# Side-chain preferences of a minibinder for a BLUF domain-containing protein

An arginine projected from one helix of the target, a BLUF domain-containing protein from Comamonadaceae, offering both a charged tip for salt bridges and a long aliphatic stem for packing. Beside it lay a group of leucines and the exposed edge of a strand near the C-terminus.

Target sequence: MLKRLIYGSRAVDANSTNLRAILTASRIGNPKAGITGALCLLDGVYMQYLEGDECAVEALYARIEVDARHRAPVVLDRTFIAVREFPEWSMALLAWDERIKAIMGLHGLRPPGSTPRDIAPDHAAAFFRALAATPNWVSL

Starting sequence of the 67-residue minibinder: DEEINGFVRYRDDGGSIIVSIRDDDMEWEFKVSRDQFERFVRRVLRVPPPSFDEAVDIMFDVVISRN

Backbone model:
């Protein structure tokens, strides 16, 4: 049974080194755990979409929750799903782009100074679906 | 595909540029705007040329930067 978990958090240091480290770790670990998903960094706020087996997703989030590269994590969506949204991605990074700004506006995010709590909780999955439809992705 | 240095390849993909940065062990693939690609190329075409790891870091810097 597949589970979706979407969370937001504040990045401690929103730099390329930390992003590369996160994606490298995901490339190594996510296939072994059967996890797919996407990562977004917007104005110092991480959002991440995780999907896979319930035990695997919850175990990964438990490790993410205590990761020093971010703080104040909040779960935005935790739902059983029938089919993966991002079956092809161990973890894709959503690149900054003007189209993302429009999508942010539709879901209540307003730069600068956005926080995880500014994300409309009922809209978290729709936000990721809209981002996945944009042409700007970084994939592994 | 076009090539820059021995480890960067790119192609046009309908308004975006697909960039592959690859060595023997790892490949990173980026889908970026033309503006992002041009900023990347300006930093990669230098003397001395960047290493594989430096090129990957440069691309990550480019994709997270705001215009």
């Amino acid at each position: 049974m597949l589970k979706r978990l979407i969370y937001g958090s504040r990045a401690v240091d929103a730099n390329s080194t930390n992003l590369r480290a996160i994606l490298t770790a995901s490339r190594i670990g996510n296939p072994k755990a059967g996890i797919t998903g996407a990562l977004c960094l917007l104005d110092g706020v991480y959002m991440q979409y995780l999907e896979g087996d319930e035990c695997a997703v919850e175990a990964l989030y438990a490790r993410i929750e205590v990761d020093a590269r971010h703080r104040a994590p909040v779960v935005l969506d935790r739902t059983f799903i029938a089919v993966r949204e991002f079956p092809e991605w161990s973890m894709a990074l959503l690149a900054w782009d003007e189209r993302i700004k429009a999508i942010m506006g539709l879901h209540g995010l307003r730069p600068p100074g956005s926080t995880p709590r500014d994300i409309a909780p009922d809209h978290a999955a729709a936000f990721f679906r809209a981002l996945a439809a944009t042409p700007n992705w970084v994939s592994l | 595909d076009e090539e820059i240095n021995g480890f960067v390849r790119y192609r046009d993909d309908g308004g975006s540029i697909i960039v592959s940065i690859r060595d023997d062990d790892m490949e990173w693939e980026f889908k970026v705007s033309r503006d992002q690609f041009e900023r990347f190329v300006r930093r990669v075409l230098r003397v001395p040329p960047p290493s594989f790891d430096e090129a990957v870091d440069i691309m990550f810097d480019v994709v997270i930067s705001r215009n």

In the starting design, the binder's fourth strand paired with that edge, E29 and K31 forming backbone hydrogen bonds with target S139 and W137. From the binder's second helix, D53 and D57 formed salt bridges with the arginine, target R20. Each mutant was built on and compared with the best design so far, termed the reference. All structures and binding effects came from computation, not experiment.

## 1. S16T/D57Q

The first mutant evaluated was S16T/D57Q, and it was predicted to bind about as tightly as the reference. Binder position 16, on the third strand, only grazed target P135 as either serine or threonine. Glutamine at 57 exchanged the salt bridge with target R20 for a hydrogen bond to target S16, suggesting that this charge pair was replaceable. Neither substitution was retained.

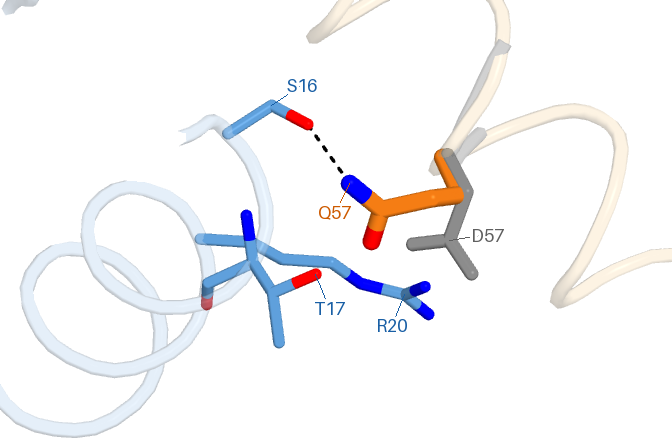
D57Q is shown with the old side chain in gray, the new one in orange, and target S16, T17 and R20 in blue. Each close-up shows one of several predicted models, with close polar atoms joined by dashes; the text counts only contacts that most of the models share.

## 2. K31M/F60Q

The K31M/F60Q mutant was expected to bind far less avidly than the reference. K31 had rested against target P135 and W137, while F60, on the second helix, had covered target S16, L19, R20, L23 and L93. The mutant could not be placed reliably on the target. A polar amide probably suited the leucine patch poorly, although K31M may have contributed.

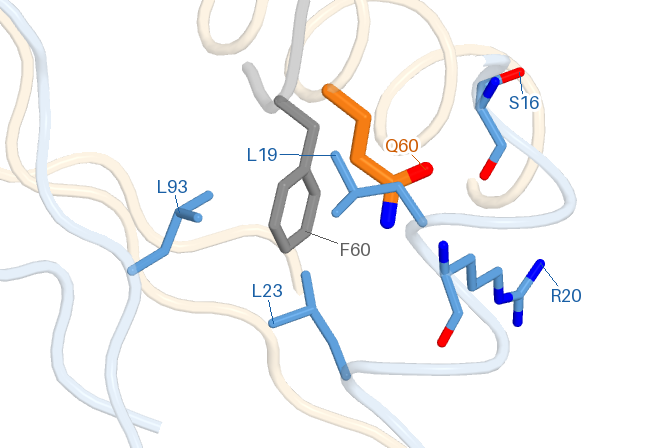
F60Q is shown with target S16, L19, R20, L23 and L93.

## 3. F30L/I64Q

The computed effect of F30L/I64Q on binding, judged against the reference, was a reduction. F30, on the pairing strand, had contacted target V138, and I64, late in the second helix, had met target N15, S16 and L19. No dependable arrangement emerged for the mutant. Both substitutions removed nonpolar surface, so either could have been responsible.

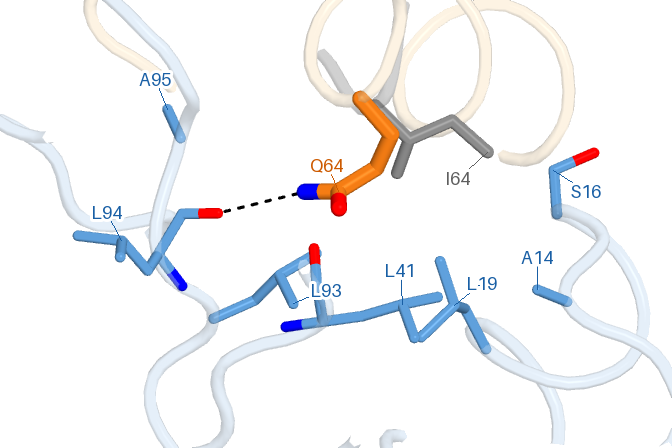
I64Q is shown with nearby target residues, including S16, L19, L41 and L93.

## 4. F60I

Against the reference, F60I likely won on predicted binding. Isoleucine kept the contacts with target S16, L19 and R20 but no longer reached L23 or L93. Along the same binder helix, D53 gained packing against target R20, and D57 gained packing and a backbone hydrogen bond with target S16, although some other contacts lapsed. The smaller, still hydrophobic side chain may have let the helix seat more favorably. This mutant became the reference.

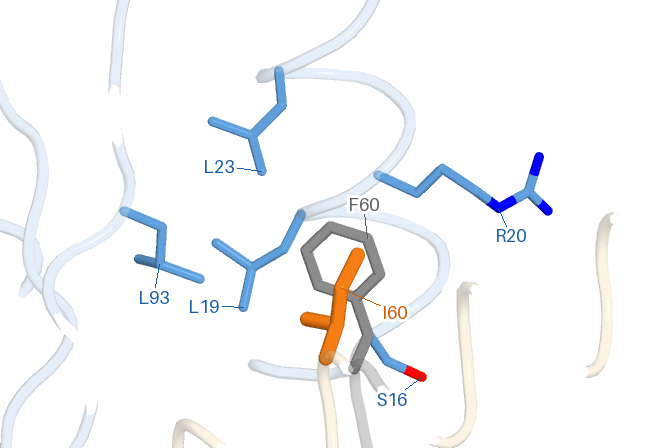
F60I is shown with target S16, L19, R20, L23 and L93.

## 5. M26E/E27D

Modelling indicated that M26E/E27D might render the binder less potent than the reference. Loop residue M26 had lain against target L140, whereas glutamate formed a salt bridge with target R20. Binder position 27 remained peripheral, brushing target R27 instead of L140. The new charge pair apparently did not repay the lost packing, which included that of binder D57 against target S16 and R20.

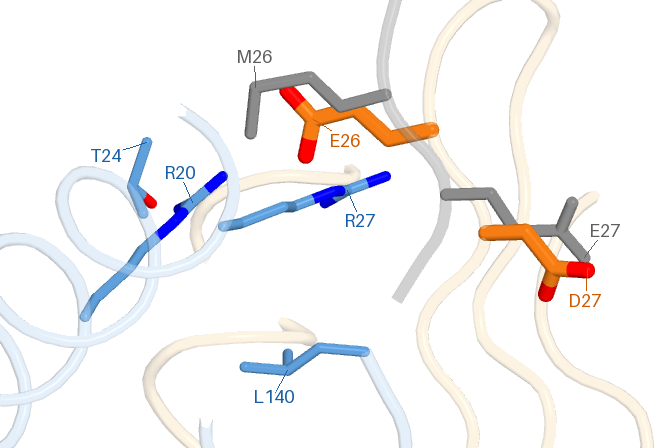
M26E/E27D is shown with target R20, T24, R27 and L140.

## 6. W28D/S65D

When W28D/S65D was evaluated, the result was a far looser predicted binder than the reference. W28, on the fourth strand, had spanned target R20, L23, V138 and L140, while loop residue S65 had only skimmed target W96. The mutant's position on the target was uncertain. Replacing a broad aromatic ring with a small charged group was the likelier cause, though it was not tested alone.

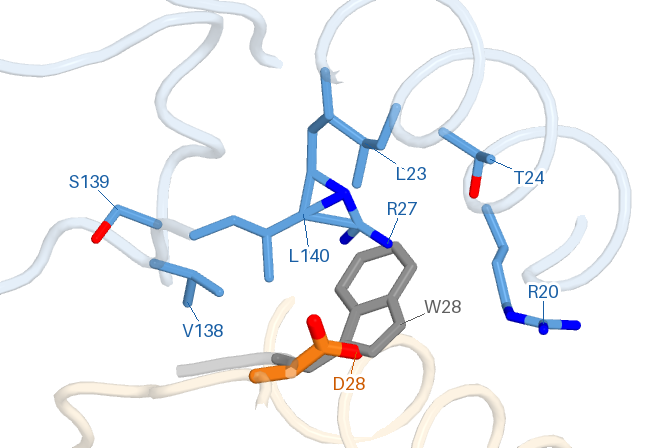
W28D is shown with target residues including R20, L23, V138 and L140.

## 7. W28I/D53Q

The W28I/D53Q mutant was predicted to bind much less avidly than the reference, and it yielded no trustworthy complex. Isoleucine preserved hydrophobicity at 28 but lacked the indole's reach from target helix to target strand. Glutamine at 53 removed a charge that had paired with target R20. Either loss might explain the decline.

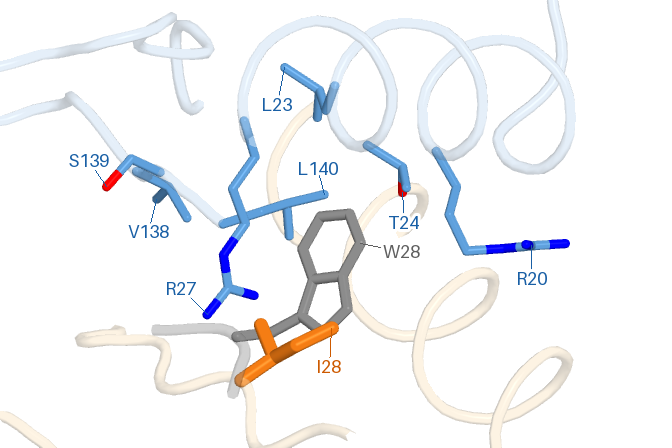
W28I is shown with target residues including R20, L23, V138 and L140.

## 8. V32L/I60A

Judged against the reference, the modelled effect of V32L/I60A was a large reduction in binding. V32, on the fourth strand, had scarcely met target N136, whereas I60 had packed against target S16, L19 and R20. The new contacts could not be assigned with confidence. Alanine was plausibly too small to fill the space at 60, though added bulk at 32 may also have mattered.

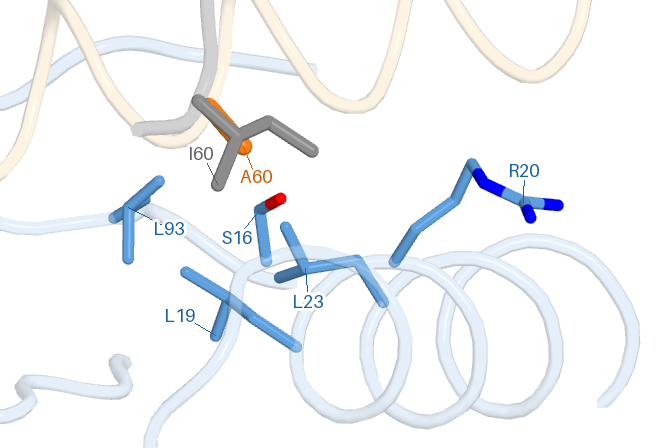
I60A is shown with target S16, L19, R20, L23 and L93.

## 9. E29T/P49N

E29T/P49N likely tied with the reference on computed binding. E29 had packed against target W137 and paired with the backbone of target S139, while threonine made only glancing contact with target V138 and S139. Binder loop position 49 had no persistent contact as either residue. The contacts did not explain why the looser pairing cost so little, and the reference stood.

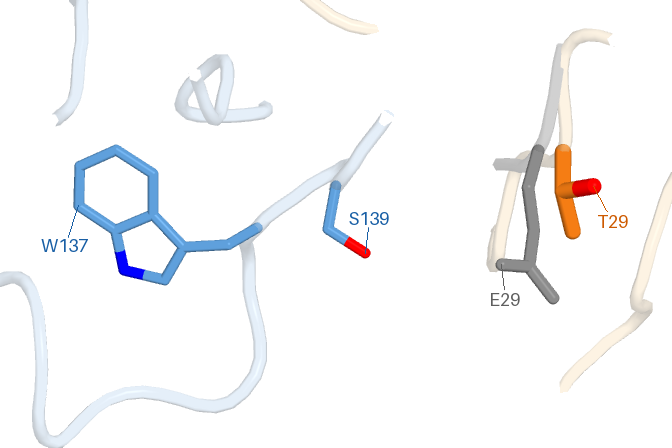
E29T is shown with target W137 and S139.

## 10. V63A/R66P

V63A/R66P was predicted to render the binder more potent than the reference. At the end of the second helix, alanine gave up valine's packing against target A95 and V138 but kept the backbone hydrogen bond with target W96. In the following loop, proline still lay against that tryptophan, shedding both arginine's salt bridge with target D43 and its proximity to the like-charged target K101.

Elsewhere, binder K31 regained contact with target P135, and binder Q36 formed a hydrogen bond to target N136. Reduced repulsion, a stiffer loop or less crowding could each have helped. Both substitutions were carried forward.

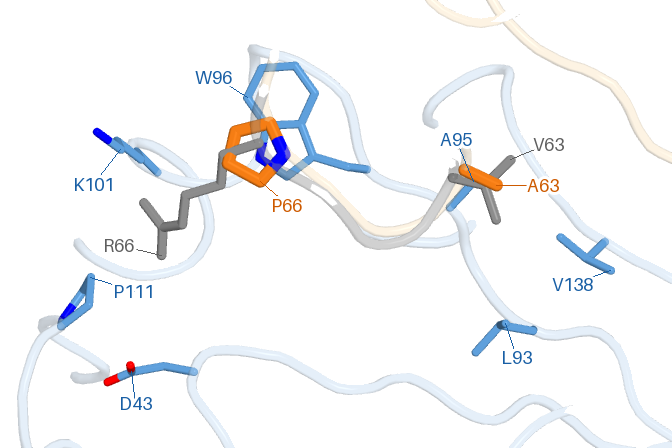
V63A/R66P is shown with target residues including D43, A95, W96, K101 and V138.

## 11. V32A/N67Q

Evaluation of V32A/N67Q gave a tighter predicted binder than the reference. Position 32 still only grazed target N136, and the binder's terminal residue had no lasting contact before or after. Binder M59 gained packing against target V138, while Q36 lost its bond to target N136. The substituted residues' own contacts did not account for the gain, which may have reflected repacking within the binder. The pair entered the reference.

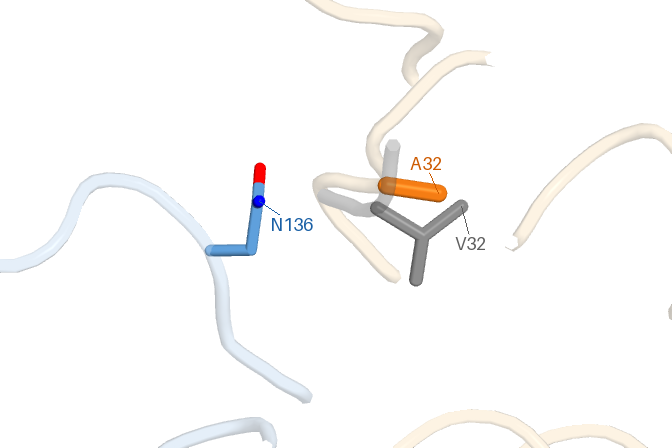
V32A is shown with target N136.

## 12. A32N/S33Y

The A32N/S33Y mutant was expected to bind far less avidly than the reference. Asparagine remained marginal to the interface. Loop residue S33 had hardly reached target N136, whereas tyrosine packed against target D97, R99, P135 and N136 and hydrogen-bonded to D97 and R99. Binder M59, however, lost target V138. The added polar contacts may not have repaid the cost of displacing water, or asparagine may have disturbed the binder's own packing.

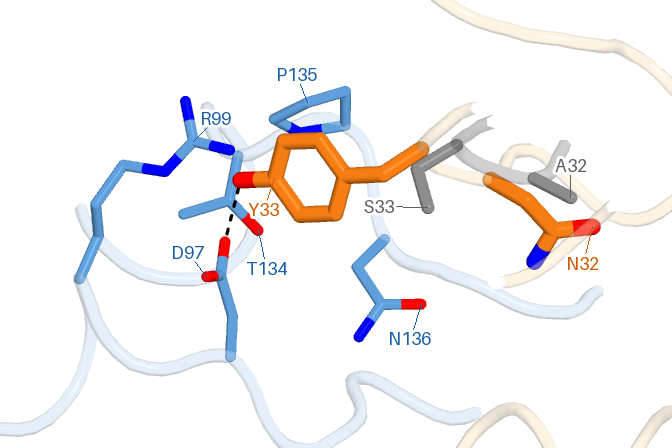
A32N/S33Y is shown with target D97, R99, T134, P135 and N136.

## 13. E29T/K31R

The predicted effect of E29T/K31R, relative to the reference, was roughly neutral. Both positions kept their packing against target W137 and their backbone bonds to the target strand. Arginine replaced lysine's packing against target P135 with a hydrogen bond to its backbone. Because strands pair through main-chain atoms, this segment could plausibly tolerate modest side-chain changes. The reference was unchanged.

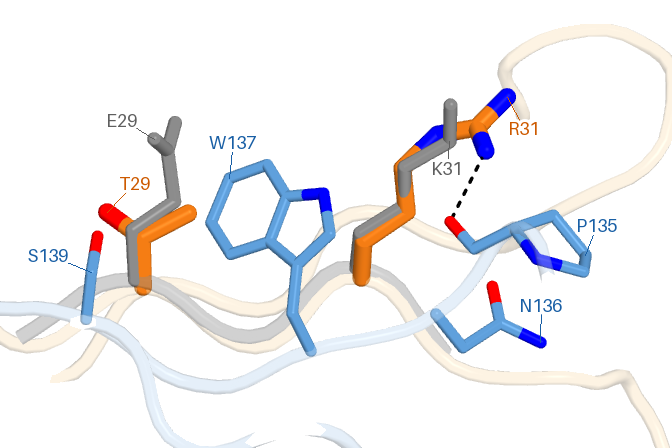
E29T/K31R is shown with target P135, N136, W137 and S139.

## 14. A63Y/S65A

Against the reference, A63Y/S65A likely lost heavily on modelled binding. Tyrosine kept alanine's backbone bond with target W96, added packing against target A95, N136, W137 and V138, and hydrogen-bonded to the W137 backbone. Binder position 65 remained peripheral. Meanwhile, binder M26, W28 and Q36 lost their respective interactions with target L140, V138 and W96, suggesting that the large ring made room for itself at the expense of the wider interface.

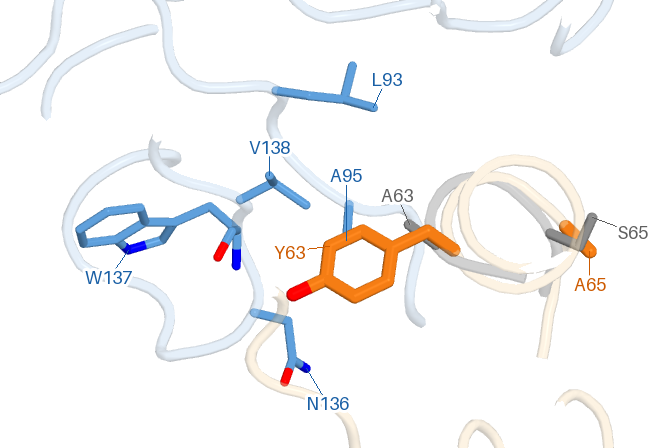
A63Y/S65A is shown with target L93, A95, N136, W137 and V138.

## 15. W28F/F30W

Computation suggested that W28F/F30W might leave the binder far less potent than the reference. Phenylalanine at 28 retained target L23 and L140 but lost R20 and V138. Tryptophan at 30 reached only target V138, as its predecessor had, and binder K31 ceased packing against target W137. Aromatic character alone therefore seemed insufficient, and the placement of the larger ring appeared to matter.

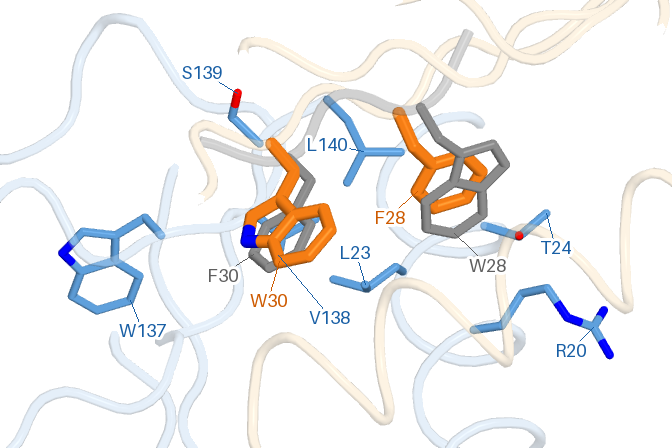
W28F/F30W is shown with target residues including R20, L23, W137, V138 and L140.

## 16. E29Y/Q36F

When E29Y/Q36F was evaluated, it was predicted to bind far more loosely than the reference. Tyrosine preserved the backbone pairing but shifted its packing from target W137 to S139 and L140. On the binder's first helix, phenylalanine traded Q36's hydrogen bond to the target W96 backbone for contact with target A95. Binder A63 and I64 gained packing, but D57 lost hydrogen bonds to target S16 and T17. The extra nonpolar contact apparently did not compensate for the lost polar interactions.

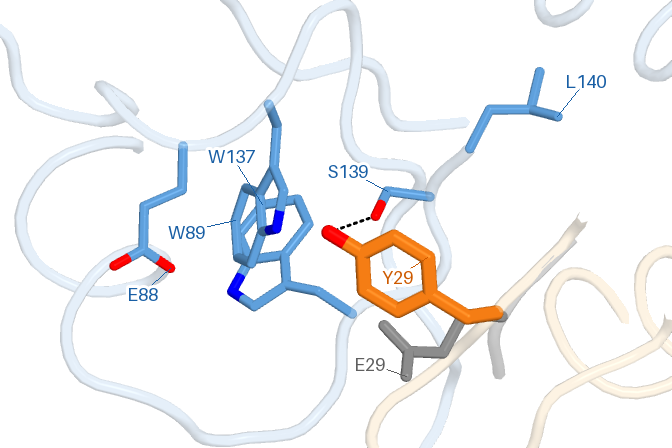
E29Y is shown with target E88, W89, W137, S139 and L140.

## The resulting design and the preferences of the site

The best design was mutant 11, which carried V32A/F60I/V63A/R66P/N67Q and was predicted to bind far better than the starting design.

Final sequence: DEEINGFVRYRDDGGSIIVSIRDDDMEWEFKASRDQFERFVRRVLRVPPPSFDEAVDIMIDVAISPQ

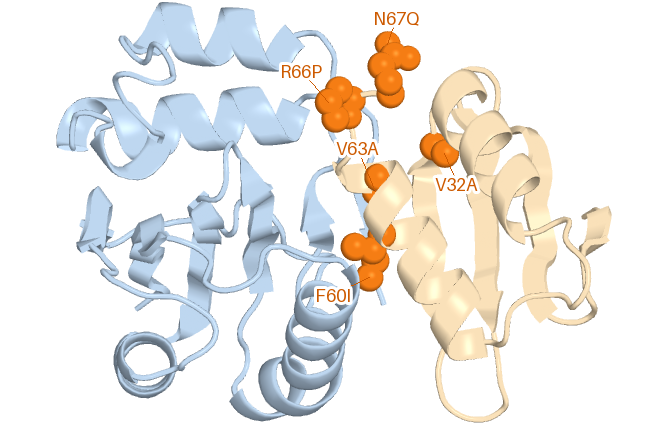
The final complex is shown with the target in pale blue, the binder in pale orange, and side chains that differ from the start as orange spheres.

The predictions favored a binder that engaged the target's helix and strand edge together. On the binder's fourth strand, tryptophan at 28 bridged target R20, L23, V138 and L140, with phenylalanine at 30 against target V138. Every mutant altering either fared worse, though always alongside another substitution. Positions 29 and 31 supplied backbone pairing and accepted threonine and arginine, respectively.

On the binder's second helix, the clearest preference was for a medium-sized hydrophobic side chain at 60, where isoleucine alone improved on phenylalanine. Aspartates at 53 and 57 complemented target R20, although the charge at 57 appeared dispensable, and isoleucine at 64 covered target L19 and L93. Paired substitutions further supported alanine at binder positions 32 and 63, proline at 66, and retention of methionine at 26 and a hydrogen-bonding glutamine at 36.

The predictions argued against polar replacements at the binder's hydrophobic positions, a very small residue at 60, and new aromatic bulk at 29, 33, 36 or 63, where added contacts came with losses elsewhere in the interface.